# A nanobody against a PepSY domain-containing protein

The target was a PepSY domain-containing protein from Bacillales.

Target sequence: MYKKYKKIISEKHAQGIALKRVPGNIQDVDMELEYGVMFYKFYILTEDSKRFKVEVDATSGKILRVKQKKQDD

Starting nanobody, numbered sequentially along the chain: QVQLVETGGGLVQAGGSLRLSCAASGNVSNIYMMGWYRQAPGKQRELVAAIKPKDEALYADSVQGRFTISRDNAKNAVYLQMNSLTPEDTAVYFCNAFQRPKANPYRYNKYWGQGTQVTVSS

Computed backbone of the complex, before any changes:
Amino acid sequence: MYKKYKKIISEKHAQGIALKRVPGNIQDVDMELEYGVMFYKFYILTEDSKRFKVEVDATSGKILRVKQKKQDD
Amino acid sequence: QVQLVETGGGLVQAGGSLRLSCAASGNVSNIYMMGWYRQAPGKQRELVAAIKPKDEALYADSVQGRFTISRDNAKNAVYLQMNSLTPEDTAVYFCNAFQRPKANPYRYNKYWGQGTQVTVSS
């Protein structure tokens, strides 16, 4: 049987990508699926207390979205 | 609601093999991605492997070549064949499924099994 597969990048590797884009402290991480795309979602608290979500494609490592959150929305 | 039940965990010697099974029940329409995560004590849960309905598989780098994920769409079941096991594979393995609800095409419902222990002795 023909098998198709892709390697996913590790959470640690994806975390490095996210932190390079938005420096800060990782508060939480999830693995999510939207529109058939699997990605890591990192919640980052910056030094100036801003909260970000950074979404990293689990196969390519490309950043899909960067979104600043209001405090405790 | 979807319920996921894992079977096949246990104790195995290093170098050995184990096959995990997970069956979905309940409202199983439109299940899309199914997969396996694992969590060792004191560590975060990590993706091991996932598979789409048309057999496109994703593997963590640490298991690629040793583990094989497969699925039976008629049974809504997913399997993980685990070969060349090492003590670092010791963890609770969780079945996972993403279901696409008809009413919300932007988000999948995410479900987890209760987990099954895999212990690899040296």

Every structure here was modelled, and every effect on binding was a computed judgement of the predicted interface, not a measurement.

## CDR2, CDR3 and target residues 32 to 36

We began with Asp55Leu, Phe98His and Tyr108Asn, which together ranked lower than the starting design. In CDR3, Phe98 had rested against target Glu32 and Leu33, and Tyr108 against target Leu33 and Glu34, while Asp55 in CDR2 only grazed the target. The variant had no reliable pose, but smaller, more polar side chains may have covered that leucine poorly.

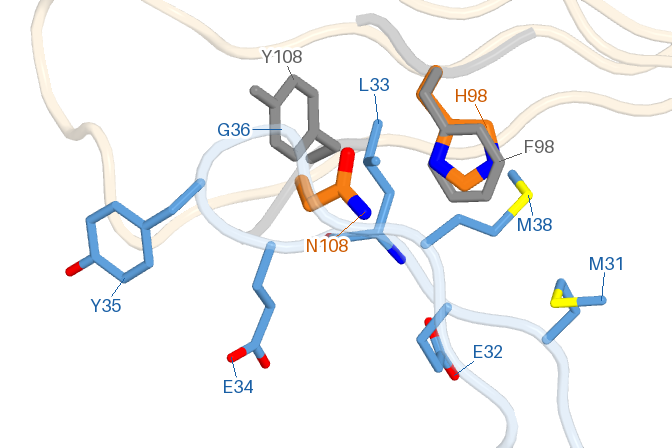
Tyr108Asn and Phe98His are overlaid on the earlier pose near target Glu32, Leu33 and Glu34, with old side chains gray, new ones orange and target residues blue. Here and below, any dashes link polar atoms that lie close in one sampled model; the text counts only contacts that most of the models share.

Lys52Arg with Tyr108Phe also underperformed in silico. Lys52, in CDR2, had hydrogen-bonded to the backbone of target Gly36. Arginine kept the charge and phenylalanine kept the ring, yet no convincing complex emerged, and the contacts did not reveal why.

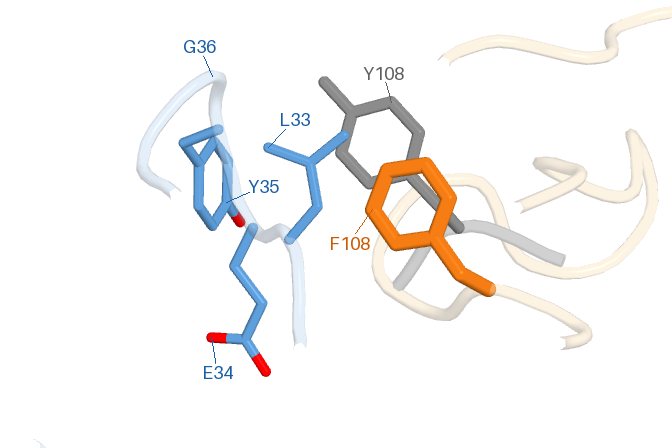
Tyr108Phe is shown with target Leu33, Glu34, Tyr35 and Gly36.

## CDR2 and the target's N-terminal strand

Next came Tyr32Met and Leu58Asp, with a strongly negative predicted effect. Tyr32 in CDR1 had touched target Leu33, and Leu58 in CDR2 had nestled against target Lys6, Ile8 and Met38. The placement became uncertain, plausibly because a carboxylate is costly to bury against isoleucine and methionine.

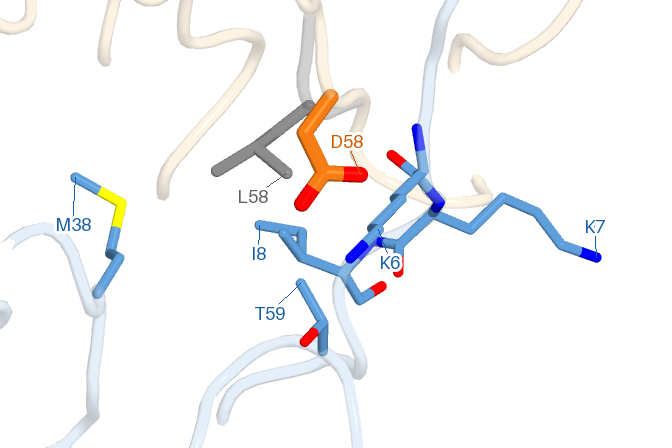
Leu58Asp is overlaid on the earlier pose beside target Lys6, Ile8 and Met38.

Asp55Glu, Glu56Trp and Ala57Glu scored below the starting design. Glu56 had formed a salt bridge with target Lys6, and Ala57 had paired backbone to backbone with target Lys4 and Lys6. Tryptophan could not supply that bridge, though without a trustworthy pose this was only a candidate explanation.

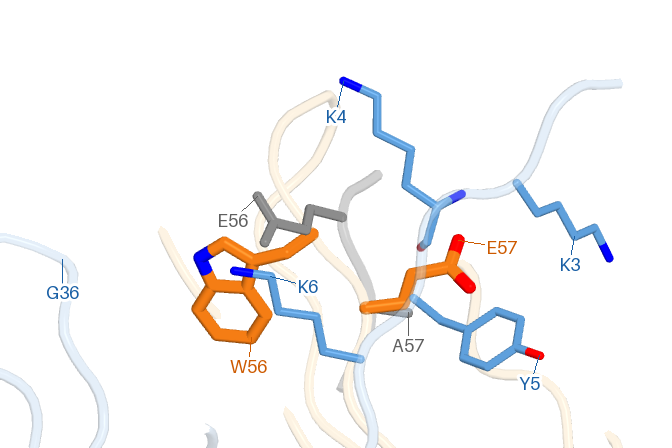
Glu56Trp and Ala57Glu are overlaid on the earlier pose near target Lys4, Tyr5 and Lys6.

The variant with Asp55Glu, Tyr59Trp and Phe98Pro ranked far worse. Tyr59 had continued CDR2's backbone pairing, with target Lys6 and Ile8, and leaned on target Tyr5. No dependable pose remained. Tryptophan may have crowded that spot, or proline may have distorted CDR3 while removing its ring from target Leu33.

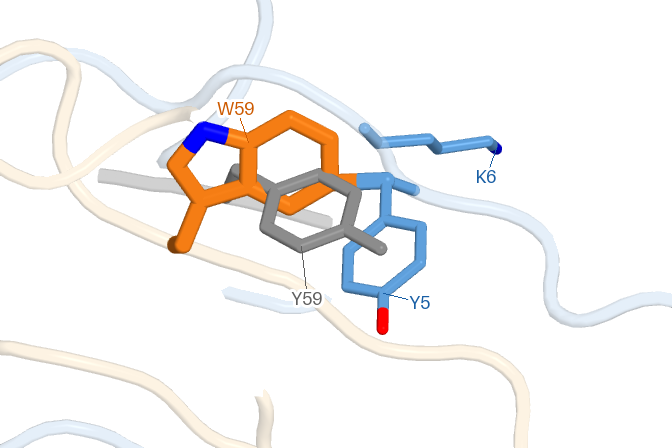
Tyr59Trp is shown with target Tyr5 and Lys6.

## Around the target's Tyr35–Gly36 loop

Lys52Tyr with Pro105Ser outperformed the starting design in silico and became the best design so far. Tyr52 kept the hydrogen bond to target Gly36 and added packing against it, as a flat ring can against a residue with no side chain. Position 105 in CDR3 made no lasting contact before or after. Nearby, the binder's Arg107 now touched target Glu32 and formed a salt bridge with Glu34, though it also approached the positive Lys41. Either mutation could have contributed.

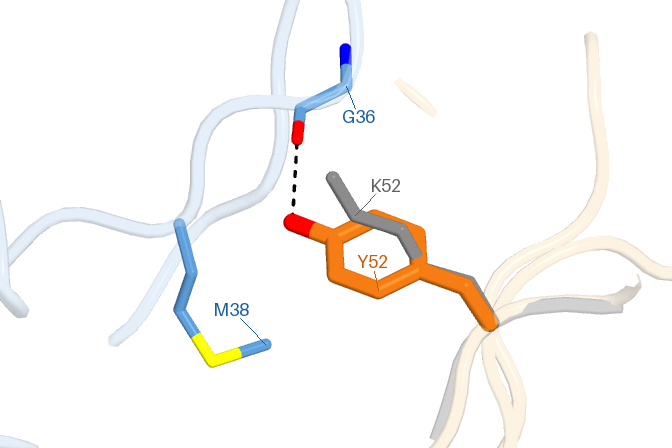
Lys52Tyr is shown with target Gly36 and Met38.

On that new background, Glu56Leu, Ala57Ile and Tyr106Gly ranked lower. Glu56 had been lying against target Lys4, and Tyr106 in CDR3 against target Glu34 and Tyr35. The new pose was unreliable. Perhaps losing the acid mattered on this lysine-rich strand, or isoleucine hindered the backbone pairing at position 57.

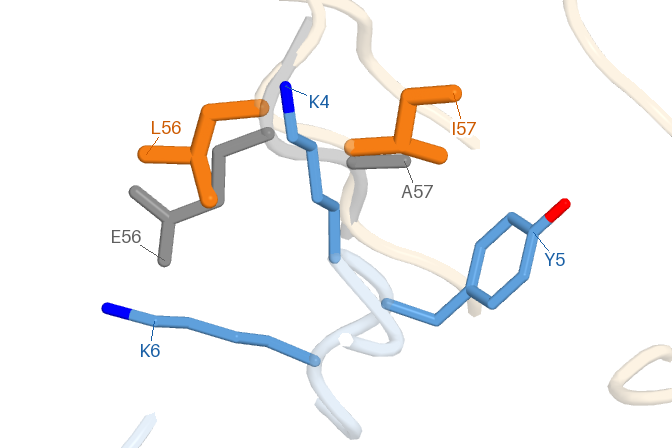
Ala57Ile and Glu56Leu are shown with target Lys4, Tyr5 and Lys6.

Phe98Tyr with Tyr106Ser ranked about level with the best design so far and was not kept. Tyr98 retained the packing on target Glu32, Leu33 and Met38 and added a hydrogen bond to the backbone of Met31. Ser106 still touched target Glu34 and Tyr35 and gained a hydrogen bond to Glu34. The new bonds may merely have replaced bonds to water.

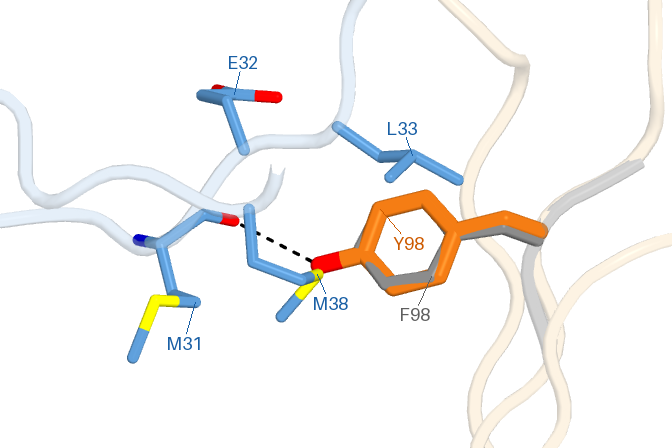
Phe98Tyr is shown with target Met31, Glu32, Leu33 and Met38.

For Tyr106Pro with Arg107Lys, the predicted effect was positive, and this became the best design so far. Pro106 gave up target Glu34 but stayed against Tyr35 and gained a backbone hydrogen bond to it. Arg107 had bridged to target Glu34 and Glu55 while sitting near the like-charged Lys41 and Arg65, whereas Lys107 simply rested on Glu34. The binder's Tyr108 traded its backbone bond with target Leu33 for a bond to the Gly36 backbone. Less repulsion and a better-seated loop may have outweighed the lost salt bridges.

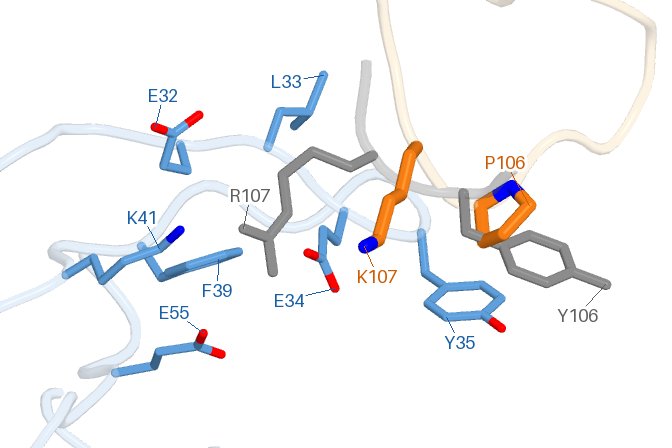
Arg107Lys and Tyr106Pro are shown with target Glu34, Tyr35, Lys41 and Glu55.

Asn30Gly with Pro106Gly then scored far below that design. Position 30, in CDR1, had no stable target contact either way. Gly106 kept the backbone bond to target Tyr35 but lost the packing. The binder's Tyr52 stopped packing on target Gly36 and Tyr108 lost its bond there, although Lys110 gained a salt bridge to target Asp30. The looser hold on Gly36 may have mattered, but neither glycine was tested alone.

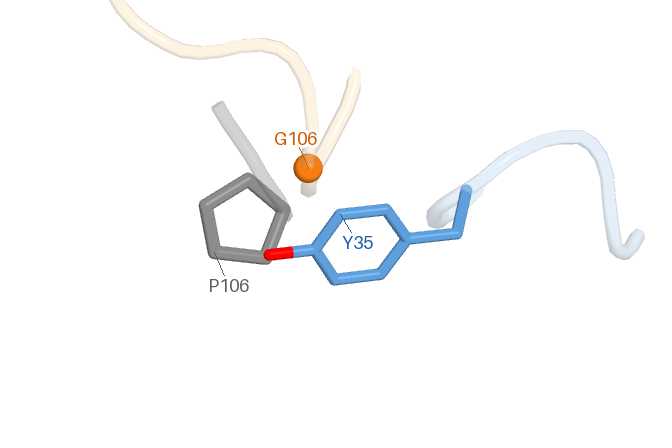
Pro106Gly is shown with target Tyr35.

## Across the strand and loop contacts

Leu58Phe, Lys107Arg and Tyr108Trp ranked far worse than the best design so far. Leu58 had fitted against target Ile8 and Met38, Lys107 against Glu34, and Tyr108 along Leu33 and Glu34. With no credible pose, we could only suspect that the larger rings fitted poorly or that Tyr108's bond to target Gly36 was missed.

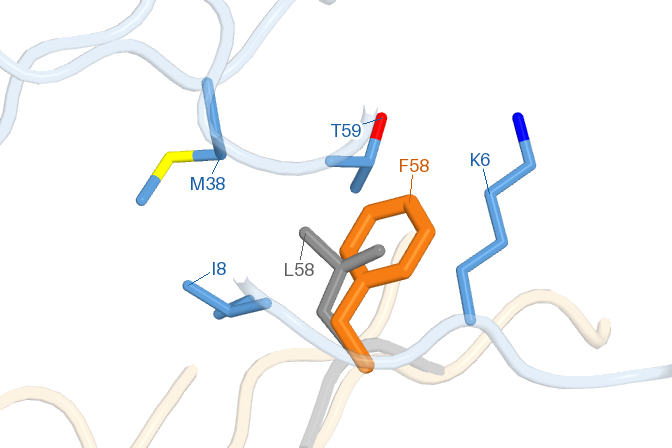
Leu58Phe is overlaid on the earlier pose beside target Lys6, Ile8 and Met38.

Ala57Ile with Pro106Gly underperformed by a wide margin in silico. Both positions had made backbone bonds, Ala57 to target Lys4 and Lys6, and Pro106 to target Tyr35. The complex was no longer well defined. As before, a bulkier residue at 57 may have disturbed the strand pairing.

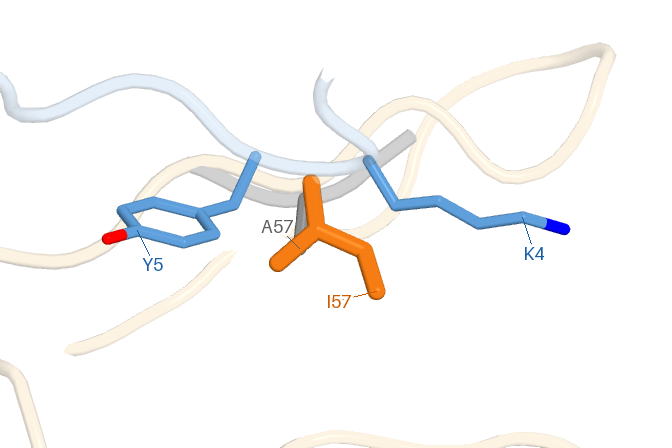
Ala57Ile is overlaid on the earlier pose near target Lys4 and Tyr5.

Pro106Asn with Lys107Arg ranked lower. Asn106 still touched and hydrogen-bonded to target Tyr35, but no longer backbone to backbone. Arg107 regained its bridges to target Glu34 and Glu55, along with unfavorable proximity to Lys41, Lys53 and Arg65. The binder's Tyr52 lost its packing on target Gly36, and Tyr108 switched its bond back to target Leu33. Once again, extra salt bridges did not seem to pay in such positive surroundings.

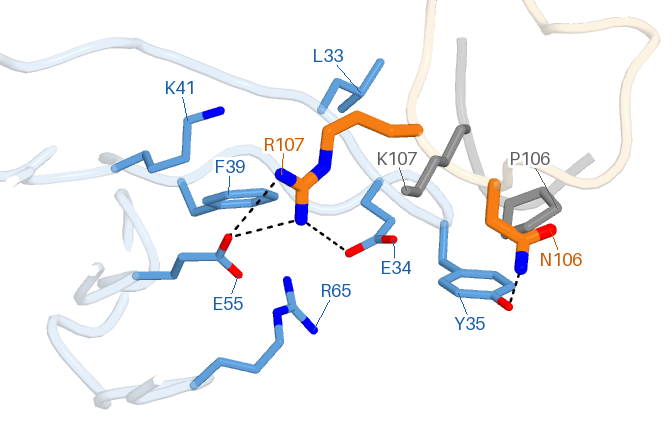
Lys107Arg and Pro106Asn are shown with target Glu34, Tyr35, Lys41, Glu55 and Arg65.

Tyr52His with Glu56Asp had a large negative predicted effect. Tyr52 had packed and bonded at target Gly36, while Glu56 touched target Lys4 and bridged to Lys6. Both replacements were shorter and may have fallen out of reach, though the pose was too uncertain to tell.

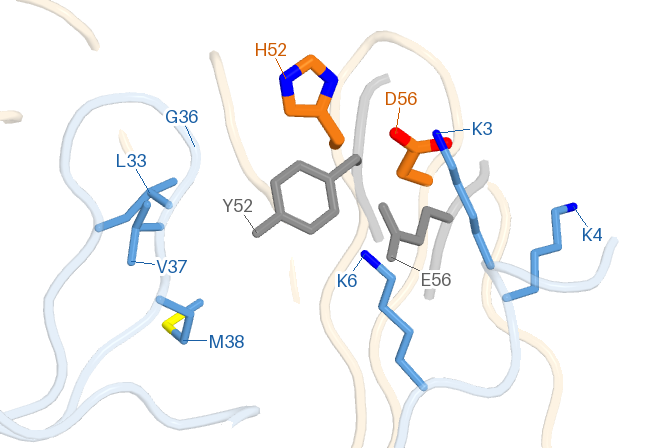
Tyr52His and Glu56Asp are shown with target Lys4, Lys6, Gly36 and Met38.

Asp55Thr with Phe98Ile scored far below the best design so far. Asp55 had only brushed target Lys4, and Phe98 had covered target Leu33. No settled pose resulted. A branched side chain may have been a poor substitute for the ring, or the lost charge may have mattered near the target's lysines.

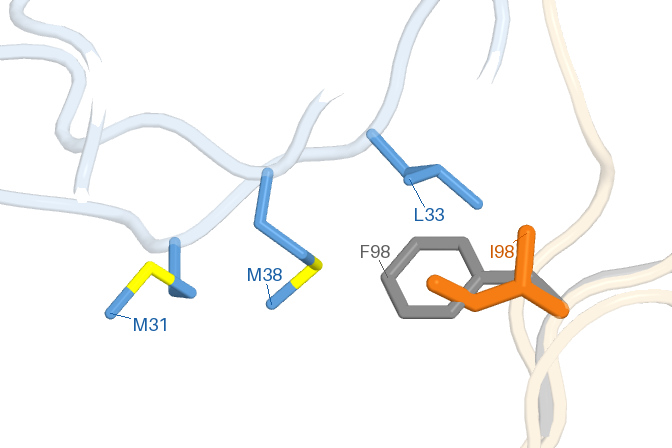
Phe98Ile is overlaid on the earlier pose beside target Met31, Leu33 and Met38.

Leu58Val with Tyr59Phe also ranked much worse, without a reliable pose. Valine may have been too short to reach target Ile8 and Met38 as leucine had. Phenylalanine kept a ring to offer target Tyr5, and the earlier contacts gave no clear role for the missing hydroxyl.

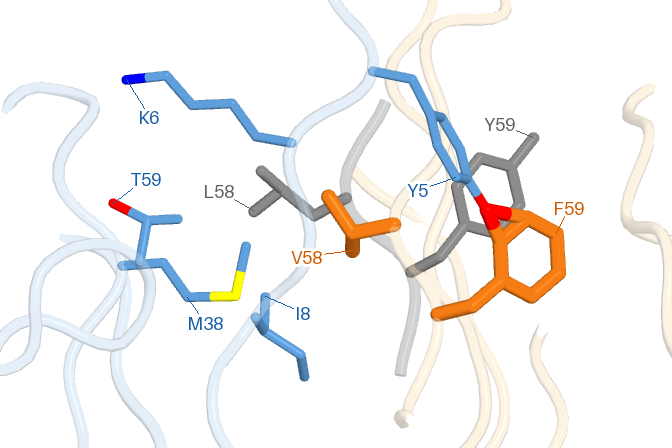
Tyr59Phe and Leu58Val are shown with target Tyr5, Ile8 and Met38.

Lys54Asn, Ala103Pro and Pro106Gly together ranked higher and were kept. Position 54 in CDR2 and position 103 in CDR3 made no steady target contact before or after. Gly106 retained the backbone bond to target Tyr35 without the packing, and the binder's Lys107 left target Glu34. This time Tyr52 and Tyr108 kept their hold on target Gly36. The contacts did not explain the gain. Pro103 may have steadied the loop, or removing Lys54 may have eased repulsion from the basic target.

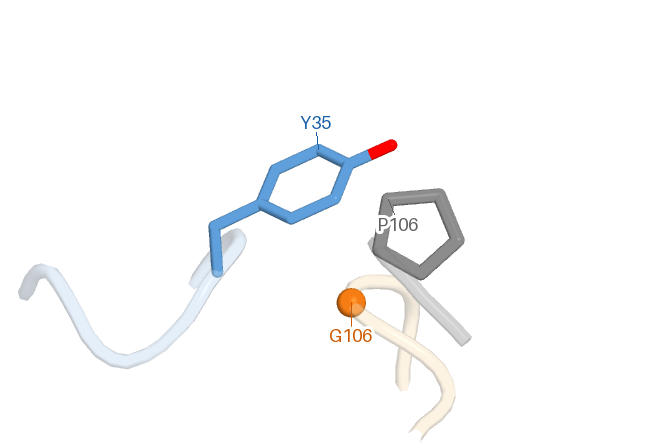
Pro106Gly is shown with target Tyr35.

## The whole interface

That variant was the best overall. It ranked far better than the start, with a moderately confident predicted interface, and carried Lys52Tyr, Lys54Asn, Ala103Pro, Pro105Ser, Tyr106Gly and Arg107Lys.

Final sequence: QVQLVETGGGLVQAGGSLRLSCAASGNVSNIYMMGWYRQAPGKQRELVAAIYPNDEALYADSVQGRFTISRDNAKNAVYLQMNSLTPEDTAVYFCNAFQRPKPNSGKYNKYWGQGTQVTVSS

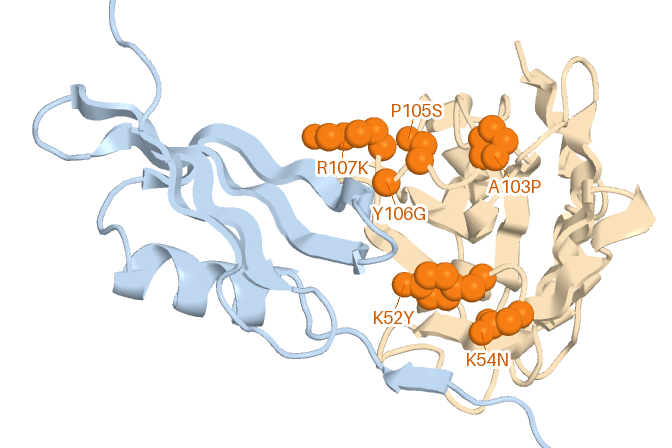
The final complex is shown with the target pale blue, the binder pale orange and side chains that differ from the start as orange spheres.

So what did this target want? Mutations always came in groups, so each preference was an inference. Along the target's N-terminal strand, the predictions favored backbone pairing through a small Ala57 and through Tyr59, with acidic residues at 55, 56 and 61 near the target's lysines. They favored nonpolar cover of target Ile8, Met31, Leu33 and Met38, supplied by the binder's Tyr32, Met33, Tyr37, Leu47, Leu58 and Phe98. Leucine seemed the right size at 58, and position 98 suited a six-membered aromatic ring.

At the target's loop, the predictions favored tyrosines at 52 and 108 bonding to Gly36, and a backbone bond from 106 to Tyr35, made by proline or, in the right company, glycine. They disfavored bulk at 57, a change of size or charge at 58, shorter side chains at 52 and 56, and an arginine at 107 reaching in among the target's positive charges.